Researcher: The target is a DUF6096 family protein from an uncultured Megasphaera species: MKKSKPIQIGSTTYELYFTIADLRHIEQELGKSLISIVLQGPYTPTQITVDFLMAVLRYGLHDGDKRRTDEELYDLLDQYCADEAHNLDRLGYELLMALYDTGFFIPRTAAKTAVPGKKNPLPA

The starting antibody Fv, numbered sequentially along each chain, is: VH: EVQLVESGGGLVQPGGSLRLSCAASGFTVYDYIIHWVRQAPGKGLEWVASIFSKFGGTSYADSVKGRFTISADTSKNTAYLQMNSLRAEDTAVYYCARGNPEAGLSISFAYWGQGTLVTVSS VL: DIQMTQSPSSLSASVGDRVTITCRASQSINSRLAWYQQKPGKAPKLLIYSASILQSGVPSRFSGSRSGTDFTLTISSLQPEDFATYYCQQGDSYPLTFGQGTKVEIK

Predicted starting complex, target first:
């Protein structure tokens, strides 16, 4: 079963979840591999762009029959950042964690065990 | 309440080894980046190592690569710093710290332990 | 590696003074900068993250700002409890790096 994650934007709580079709659409929109972005994201913030935020929200939010336009997404980003404790770096982290928690990139149960000396590539 | 408690510091001869522990409570170590930061007596702060258990990734300062190993045991909710081939310049108070998800992609240290002293001398 | 150049290395000020500490990054870090306060014998305490966002529980007399790669911590009205050493830290890329610190002494 695919897990949904709540995300608070402005006064509204939305549900984020991703099907394989959603992931494919995100990759098509960005022209970039999601696997690369997700595996390096916490260590390579420069890959988490406004285009990334918009694409992930467009296909991860399922609260209607139509995908949001760019203008509707600009409004969501503005609403998110209206909270003084919020910024786009925080949103990028939330969306990255939602992608990780799908289990499509890293097995969730296997990844809960700490593995000394076993590493994904880190920028450093 | 979020807490971090370091232990395992002490006096050791050059070339010796110590293992530091960082016992965490009020959060799950698996879900956060855990860092080690050190401070030599009378000196500034120096980042040493980080682990993000969810990703299985680690990072080290150049000054400790090959000698120090950061790890975590999620069943004990504890992070570790194995320090080998210790040198006089490794003498410091060692803090463990938890990352700050409110800062998102900006890495900062929201919660700190009180530190454990490591002294490397003959 | 990103170097953080902090100034001044120390300063003396009276209670009630406006105090400004600066930190310069050797390359762009966007707003990925944190400020810490450390009192003698204590662990550092996060004051400000993301250049300008005040950590919960930190008095509003502390503020942070950014101009390009220049970052500023301001204490609008210095209090006796603000005697401490202050550090900036970049959170953009590994290795994570700190400024060398600024010791604030109360006259």
């Amino acid at each position: 079963m695919k897990k949904s994650k709540p995300i608070q934007i402005g006064s509204t709580t939305y549900e984020l979840y991703f099907t394989i079709a959603d992931l494919r659409h995100i990759e098509q929109e960005l022209g970039k591999s999601l696997i690369s972005i997700v595996l390096q994201g916490p260590y390579t913030p420069t890959q988490i762009t406004v285009d990334f935020l918009m694409a992930v929200l467009r296909y991860g939010l399922h609260d209607g029959d139509k995908r949001r336009t760019d203008e509707e997404l600009y409004d969501l980003l503005d609403q998110y950042c209206a909270d003084e404790a919020h910024n786009l770096d925080r949103l990028g982290y939330e969306l990255l964690m939602a992608l990780y928690d799908t289990g499509f990139f890293i097995p969730r149960t296997a990844a809960k065990t700490a593995v000394p000396g076993k590493k994904n590539p880190l920028p450093a | 309440e979020v807490q971090l408690v370091e232990s395992g510091g002490g006096l050791v001869q050059p070339g010796g080894s110590l293992r530091l522990s960082c016992a965490a409570s009020g959060f799950t170590v698996y879900d956060y980046i855990i860092h080690w930061v050190r401070q030599a007596p009378g000196k500034g702060l120096e980042w040493v190592a980080s682990i993000f258990s969810k990703f299985g990734g680690t990072s080290y300062a150049d000054s400790v690569k090959g000698r120090f190993t950061i790890s975590a045991d999620t069943s004990k909710n504890t992070a570790y710093l194995q320090m080998n081939s210790l040198r006089a310049e490794d003498t410091a108070v060692y803090y463990c710290a938890r990352g700050n998800p409110e800062a998102g992609l900006s890495i900062s240290f929201a919660y700190w332990g009180q530190g454990t002293l490591v002294t490397v001398s003959s | 590696d990103i170097q953080m150049t902090q100034s001044p290395s120390s300063l003396s000020a009276s209670v009630g003074d406006r105090v400004t500490i600066t930190c310069r990054a050797s390359q762009s870090i966007n707003s990925r900068l944190a400020w810490y306060q450390q009192k003698p014998g204590k662990a550092p305490k996060l004051l400000i993250y993301s250049a300008s966002i005040l950590q919960s529980g930190v008095p509003s007399r502390f503020s942070g700002s950014r101009s390009g790669t220049d970052f500023t911590l301001t204490i609008s009205s210095l209090q006796p409890e603000d005697f401490a050493t202050y550090y900036c830290q970049q959170g953009d890329s590994y290795p994570l790096t700190f400024g060398q610190g600024t010791k604030v002494e109360i006259k």

Where does it sit?

Modeller: On a patch of helices and loops. Heavy-chain CDR-H2 covers target Pro42, Tyr43, Met97 and Tyr100, while CDR-H3 lies against target Asp89, Arg90 and Tyr93. Heavy-chain Lys54 forms a salt bridge with target Asp101, as does light-chain Arg32 with target Asp89. All structures and outcomes here are computed, with no experiment behind them.

Researcher: Is binding preserved in the first trial, heavy-chain I33E/T58V?

Modeller: Preserved and improved, by prediction, so this becomes the template, our running best. Position 33 in CDR-H1 has no steady target contact before or after, and position 58 in CDR-H2 loses a faint touch on target Lys119 and Leu122. These contacts don't explain the gain.

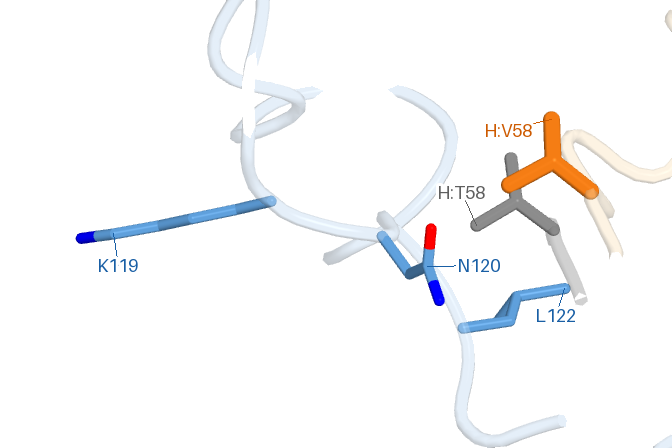
Heavy-chain T58V near target Lys119, Asn120 and Leu122, with the old side chain gray, the new one orange and target residues blue. Throughout, dashed lines are the polar contacts of just the one model drawn; the text follows the consensus of the predictions, so the two can differ.

Researcher: Is heavy-chain E102K likely to strengthen binding?

Modeller: Yes, likely, and it joins the template. Both side chains pack against target Arg90 from CDR-H3. Charge alone would favor glutamate, so the reason is unclear.

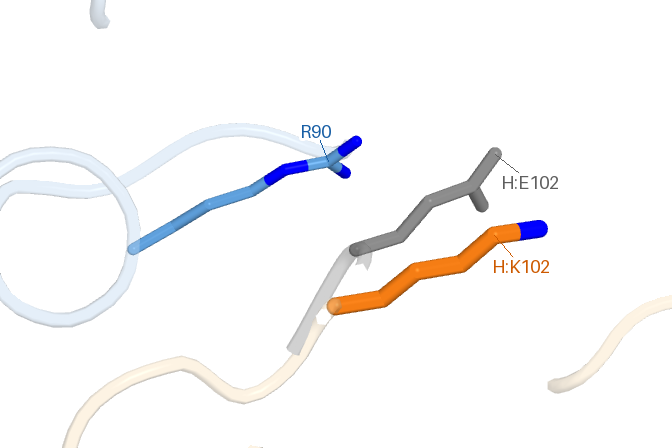
Heavy-chain E102K beside target Arg90.

Researcher: Would heavy-chain F55Y/G104A/I107Q bind any differently from the template?

Modeller: Yes, far more weakly in the prediction, with no reliable pose. Heavy-chain Phe55 normally rests on target Gly41, Pro42, Met97 and Tyr100, a largely nonpolar surface that may not suit a hydroxyl. In CDR-H3, Gly104 only grazes the target and Ile107 has no steady contact. Any of the mutations could be responsible.

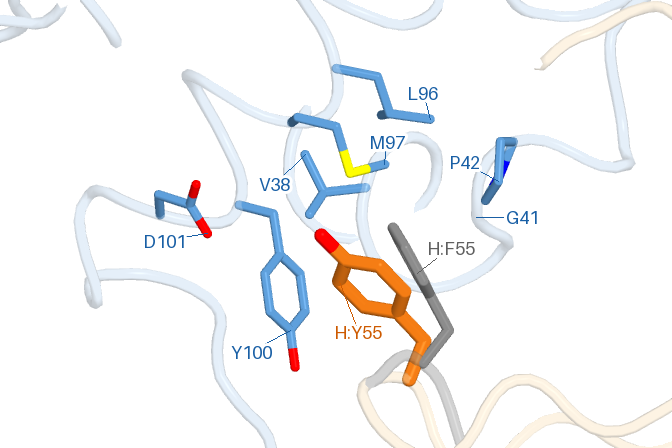
Heavy-chain F55Y laid onto the template's pose, near target Pro42, Met97 and Tyr100.

Researcher: Briefly: heavy-chain G57T/L105Q and binding?

Modeller: Predicted to impair it severely, leaving no dependable pose. Gly57 in CDR-H2 has no steady contact, but the template's Leu105 in CDR-H3 packs against target Pro42, Pro45, Ile48, Asp89 and Tyr93, with a backbone hydrogen bond to Asp89.

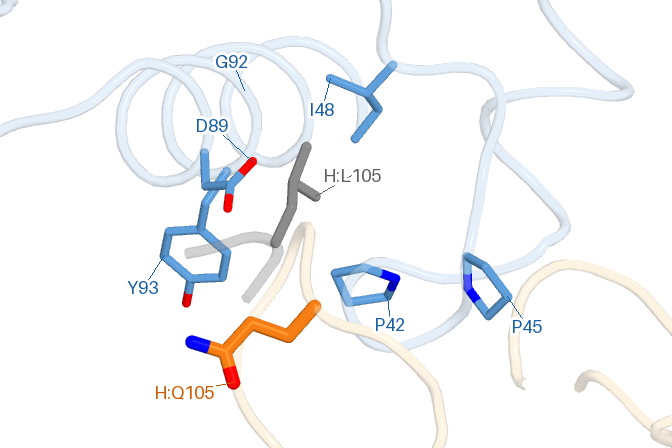
Heavy-chain L105Q near target Pro42, Pro45, Ile48, Asp89 and Tyr93.

Researcher: Is binding preserved with heavy-chain L105Q alone?

Modeller: No, predicted binding falls sharply, again without a convincing pose. This mutation suffices for the loss, perhaps because, in this template, polar glutamine cannot make up for leucine's nonpolar packing.

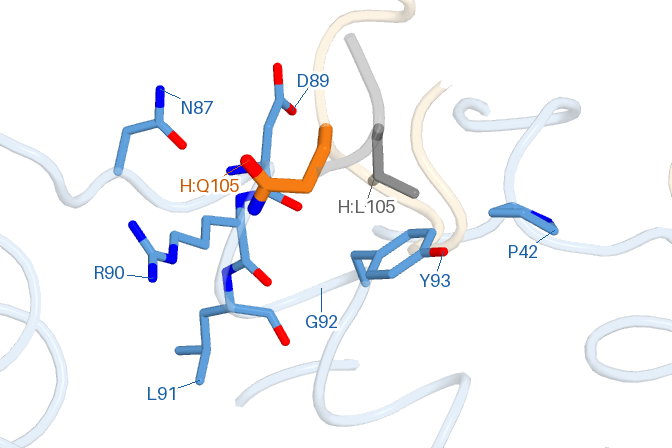
Heavy-chain L105Q laid onto the template's pose, near target Pro42, Asp89 and Tyr93.

Researcher: Is heavy-chain G57T/L105Q/F109I likely to strengthen binding?

Modeller: Yes, likely, and all three enter the template. The pose shifts. Heavy-chain Gln105 hydrogen-bonds to the backbone of target Pro42, packs against Ile48 and Asp89, and keeps the backbone bond to Asp89. Heavy-chain Phe55 gains target Leu96, while light-chain Tyr94 leaves target Tyr43.

Only F109I separates this from G57T/L105Q, yet neither position 109 nor 57 steadily touches the target. The smaller residue at 109 may let CDR-H3 settle where glutamine can use its amide.

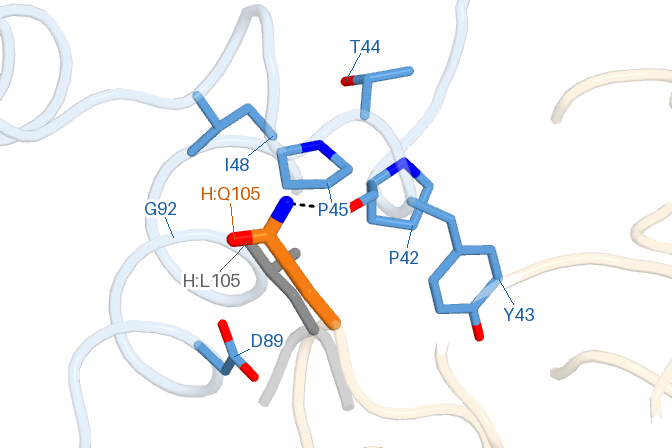
Heavy-chain L105Q among target Pro42, Ile48 and Asp89.

Researcher: Would heavy-chain Q105H bind any differently?

Modeller: Yes, much more weakly, the model predicts. Histidine packs against target Pro42, Pro45, Asp89 and Tyr93 and still bonds to Asp89, but loses the Pro42 hydrogen bond and Ile48. As the pose moves, heavy-chain Glu33 loses a hydrogen bond it now makes to target Tyr43, although heavy-chain Thr57 gains one. The rigid ring may fit less well than a flexible amide.

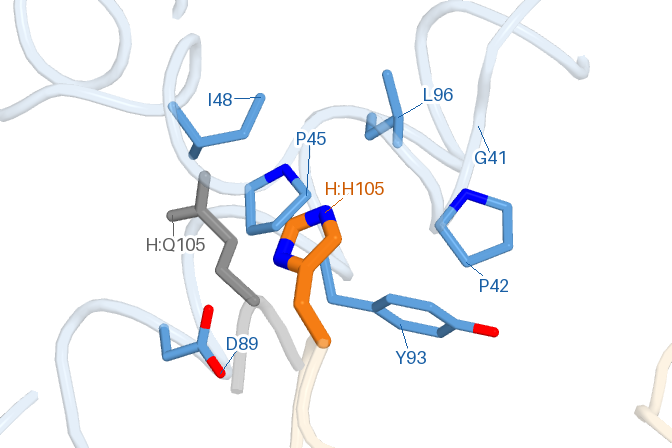
Heavy-chain Q105H near target Pro42, Ile48, Asp89 and Tyr93.

Researcher: Briefly: heavy-chain D31L/F52L with light-chain I53L?

Modeller: A large predicted loss, with no reliable pose. In the template, heavy-chain Asp31 brushes target Lys118, heavy-chain Phe52 packs against target Pro42 and Tyr43, and light-chain Ile53 meets target Ala85. Losing the aromatic ring is a plausible cause, but it isn't isolated.

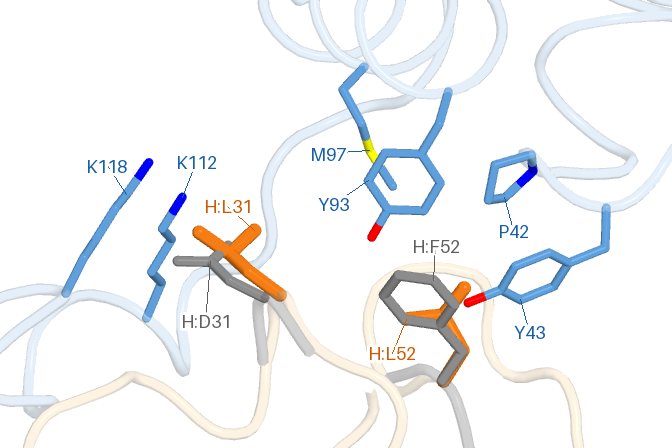
Heavy-chain F52L/D31L laid onto the template's pose, near target Pro42, Tyr43 and Lys118.

Researcher: Is binding preserved in the heavy-chain Y30Q variant?

Modeller: Yes, essentially preserved in the prediction, and the template stays. This CDR-H1 position trades a hydrogen bond to target Tyr100 for glancing contact with Arg108 and Ala110. The pose shifts, and heavy-chain Gln105 loses its bond to target Pro42, so neither bond seems indispensable.

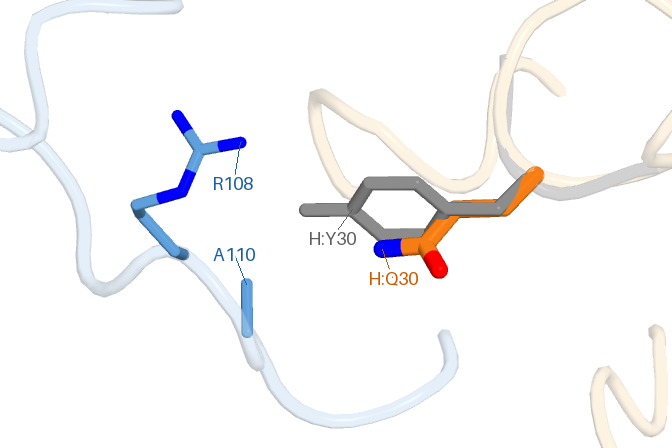
Heavy-chain Y30Q near target Arg108 and Ala110, with the old binder laid onto the new pose.

Researcher: Is heavy-chain F27H likely to strengthen binding?

Modeller: No, probably neutral, so it isn't kept. Neither ring makes steady target contact from CDR-H1, though the pose shifts and heavy-chain Tyr30 picks up target Ala111.

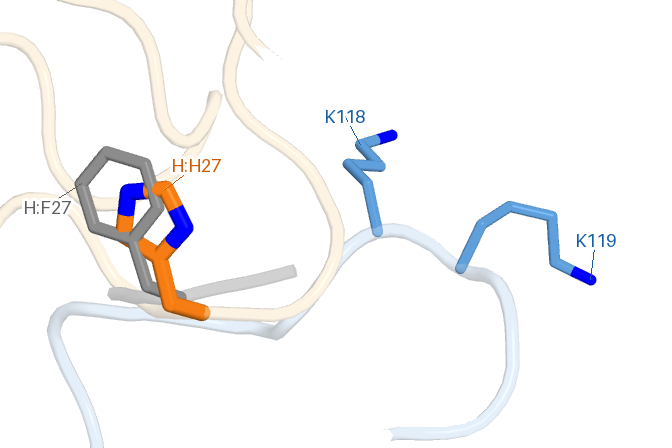
Heavy-chain F27H with target Lys118 and Lys119.

Researcher: Would heavy-chain Y30H/F55G/P101D bind any differently?

Modeller: Yes, it is expected to bind far more weakly. Heavy-chain His30 lacks the bond to target Tyr100, Gly55 gives up nearly all the ring's packing, and the new aspartate in CDR-H3 only skims target Tyr93, where proline packed. In the altered pose, heavy-chain Lys54 loses its backbone hydrogen bond with target Tyr100 and nears the like-charged target Lys5. Lost nonpolar packing probably contributes.

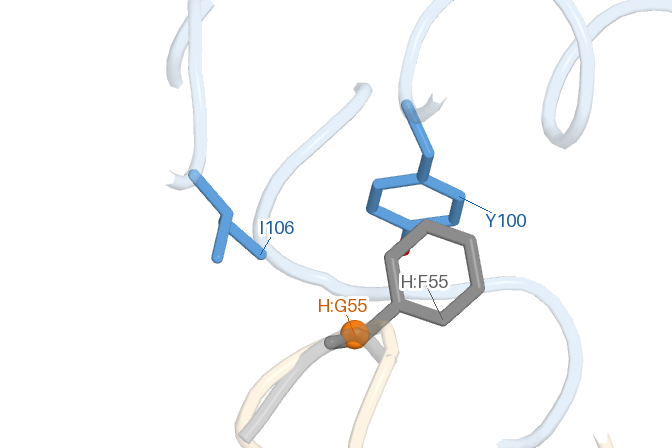
Heavy-chain F55G near target Tyr100 and Ile106, with the old binder laid onto the new pose.

Researcher: Briefly: heavy-chain K54L/S106R?

Modeller: Predicted binding drops steeply, and no credible pose emerges. Heavy-chain Lys54 packs along target Met97 and Tyr100 and pairs with Asp101, a salt bridge leucine cannot make. Ser106 in CDR-H3 just reaches target Asp89, and arginine might crowd that spot. Their effects can't be separated.

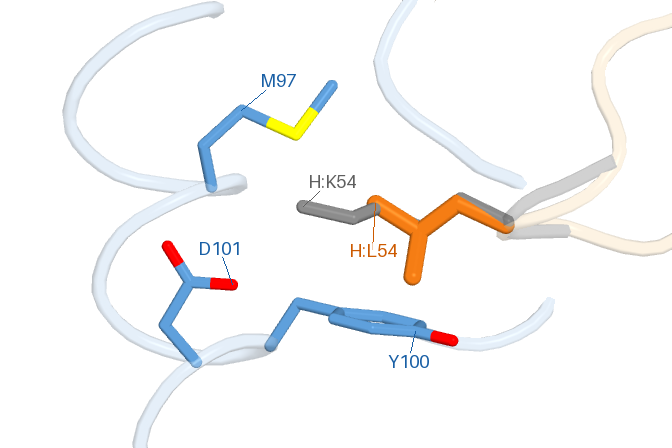
Heavy-chain K54L laid onto the template's pose, near target Met97, Tyr100 and Asp101.

Researcher: Is binding preserved with heavy-chain Y30F/F55V and light-chain I53L?

Modeller: No, it's predicted to be reduced. Heavy-chain Phe30 loses the bond to target Tyr100, and Val55 retains only target Pro42 and Tyr100. Light-chain Leu53 still meets target Ala85. The pose shifts, parting heavy-chain Phe52 from target Tyr43 and heavy-chain Pro101 from target Tyr93. Valine may be too small, though it isn't tested alone.

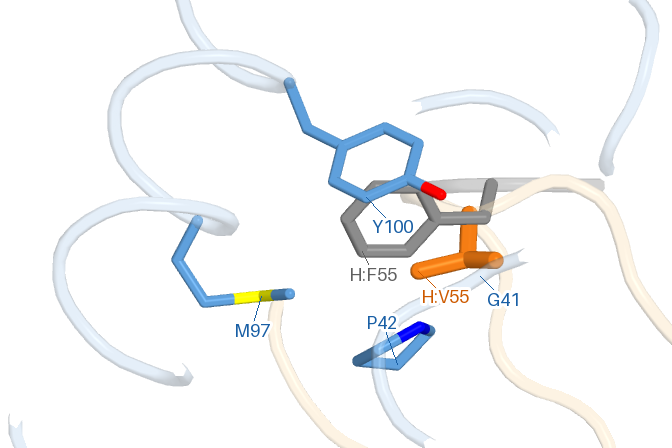
Heavy-chain F55V near target Pro42, Met97 and Tyr100, with the old binder laid onto the new pose.

Researcher: Is heavy-chain G26Y/D31L/F52G likely to strengthen binding?

Modeller: No, it probably weakens it greatly, with no trustworthy pose. In CDR-H1, Gly26 and Asp31 only graze target Asn120 and Lys118, respectively. F52G removes the ring lying on target Pro42 and Tyr43, a likely but unproven cause.

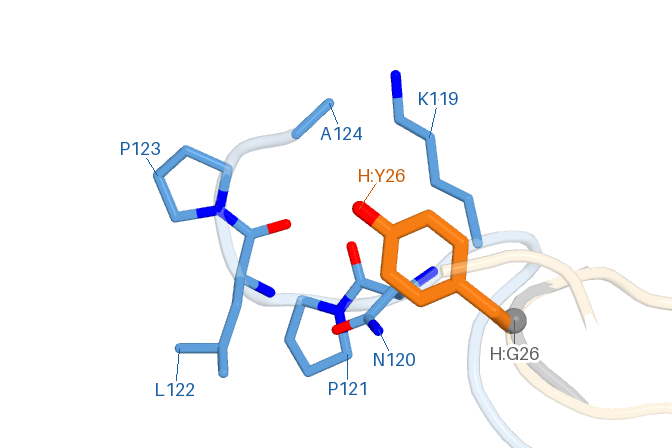
Heavy-chain G26Y laid onto the template's pose, near target Lys119, Asn120 and Pro121.

Researcher: Would heavy-chain F27E/F52L/K102H bind any differently?

Modeller: Yes, far more weakly by prediction. Heavy-chain position 27 still lacks steady contact and His102 still meets target Arg90, but Leu52 holds target Pro42 without Tyr43. The pose moves, and heavy-chain Gln105 loses its bond to target Pro42. Each variant replacing Phe52 fares badly, suggesting the ring matters, although each carries other mutations.

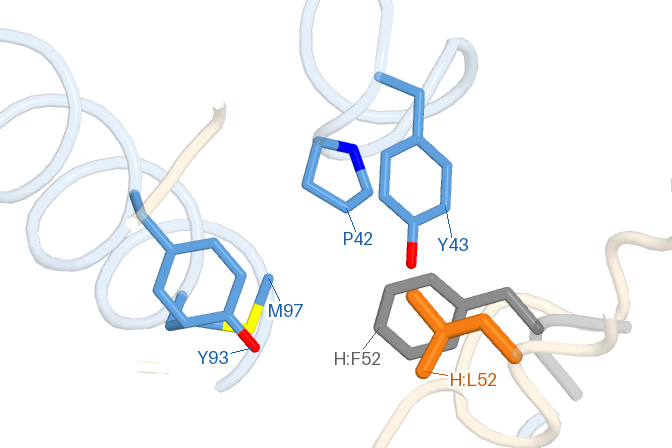
Heavy-chain F52L beside target Pro42 and Tyr43.

Researcher: Briefly: heavy-chain F55L?

Modeller: It impairs predicted binding. Leucine keeps only target Tyr100, losing Gly41, Pro42, Leu96 and Met97. The pose shifts, and heavy-chain Phe52 comes off target Pro42 and Tyr43. Hydrophobicity alone seems insufficient here; the broad ring may also keep its neighbors seated.

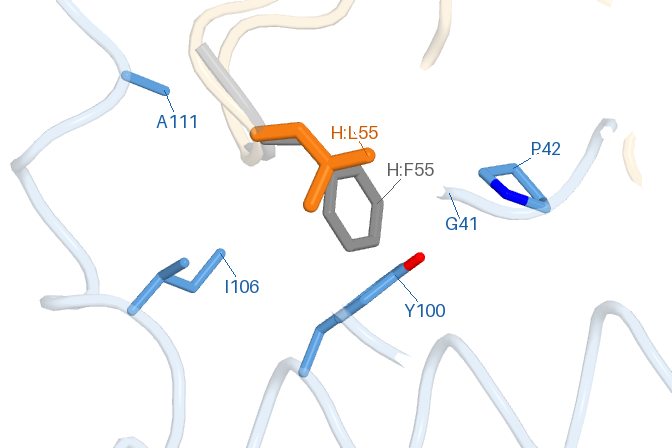
Heavy-chain F55L near target Gly41, Pro42 and Tyr100, with the old binder laid onto the new pose.

Researcher: Which design is best overall?

Modeller: The one carrying heavy-chain I33E/G57T/T58V/E102K/L105Q/F109I. It is predicted to bind far better than the start, with moderate confidence in its interface: VH: EVQLVESGGGLVQPGGSLRLSCAASGFTVYDYEIHWVRQAPGKGLEWVASIFSKFGTVSYADSVKGRFTISADTSKNTAYLQMNSLRAEDTAVYYCARGNPKAGQSISIAYWGQGTLVTVSS VL: DIQMTQSPSSLSASVGDRVTITCRASQSINSRLAWYQQKPGKAPKLLIYSASILQSGVPSRFSGSRSGTDFTLTISSLQPEDFATYYCQQGDSYPLTFGQGTKVEIK

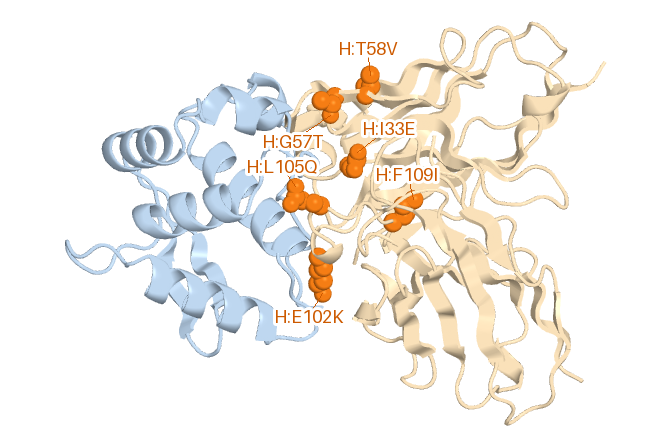
The final complex, target pale blue and binder pale orange, with mutated side chains as orange spheres.

Researcher: What does this target want from a binder?

Modeller: The predictions favor phenylalanine at heavy-chain 55, spanning target Pro42, Leu96, Met97 and Tyr100, and probably at 52, against Pro42 and Tyr43. At heavy-chain 105 they favor glutamine near target Pro42 and Asp89, but only alongside F109I, and at 102 lysine over glutamate.

The best model also pairs heavy-chain Lys54 with target Asp101 and light-chain Arg32 with target Asp89, while heavy-chain Glu33 and Ile107 meet target Tyr43 and heavy-chain Pro101 covers target Tyr93. None of these is tested alone.

Heavy-chain positions 27 and 30 tolerate some change. The predictions argue against shrinking the CDR-H2 rings, placing histidine at 105, or judging a CDR-H3 mutation apart from the rest of its loop.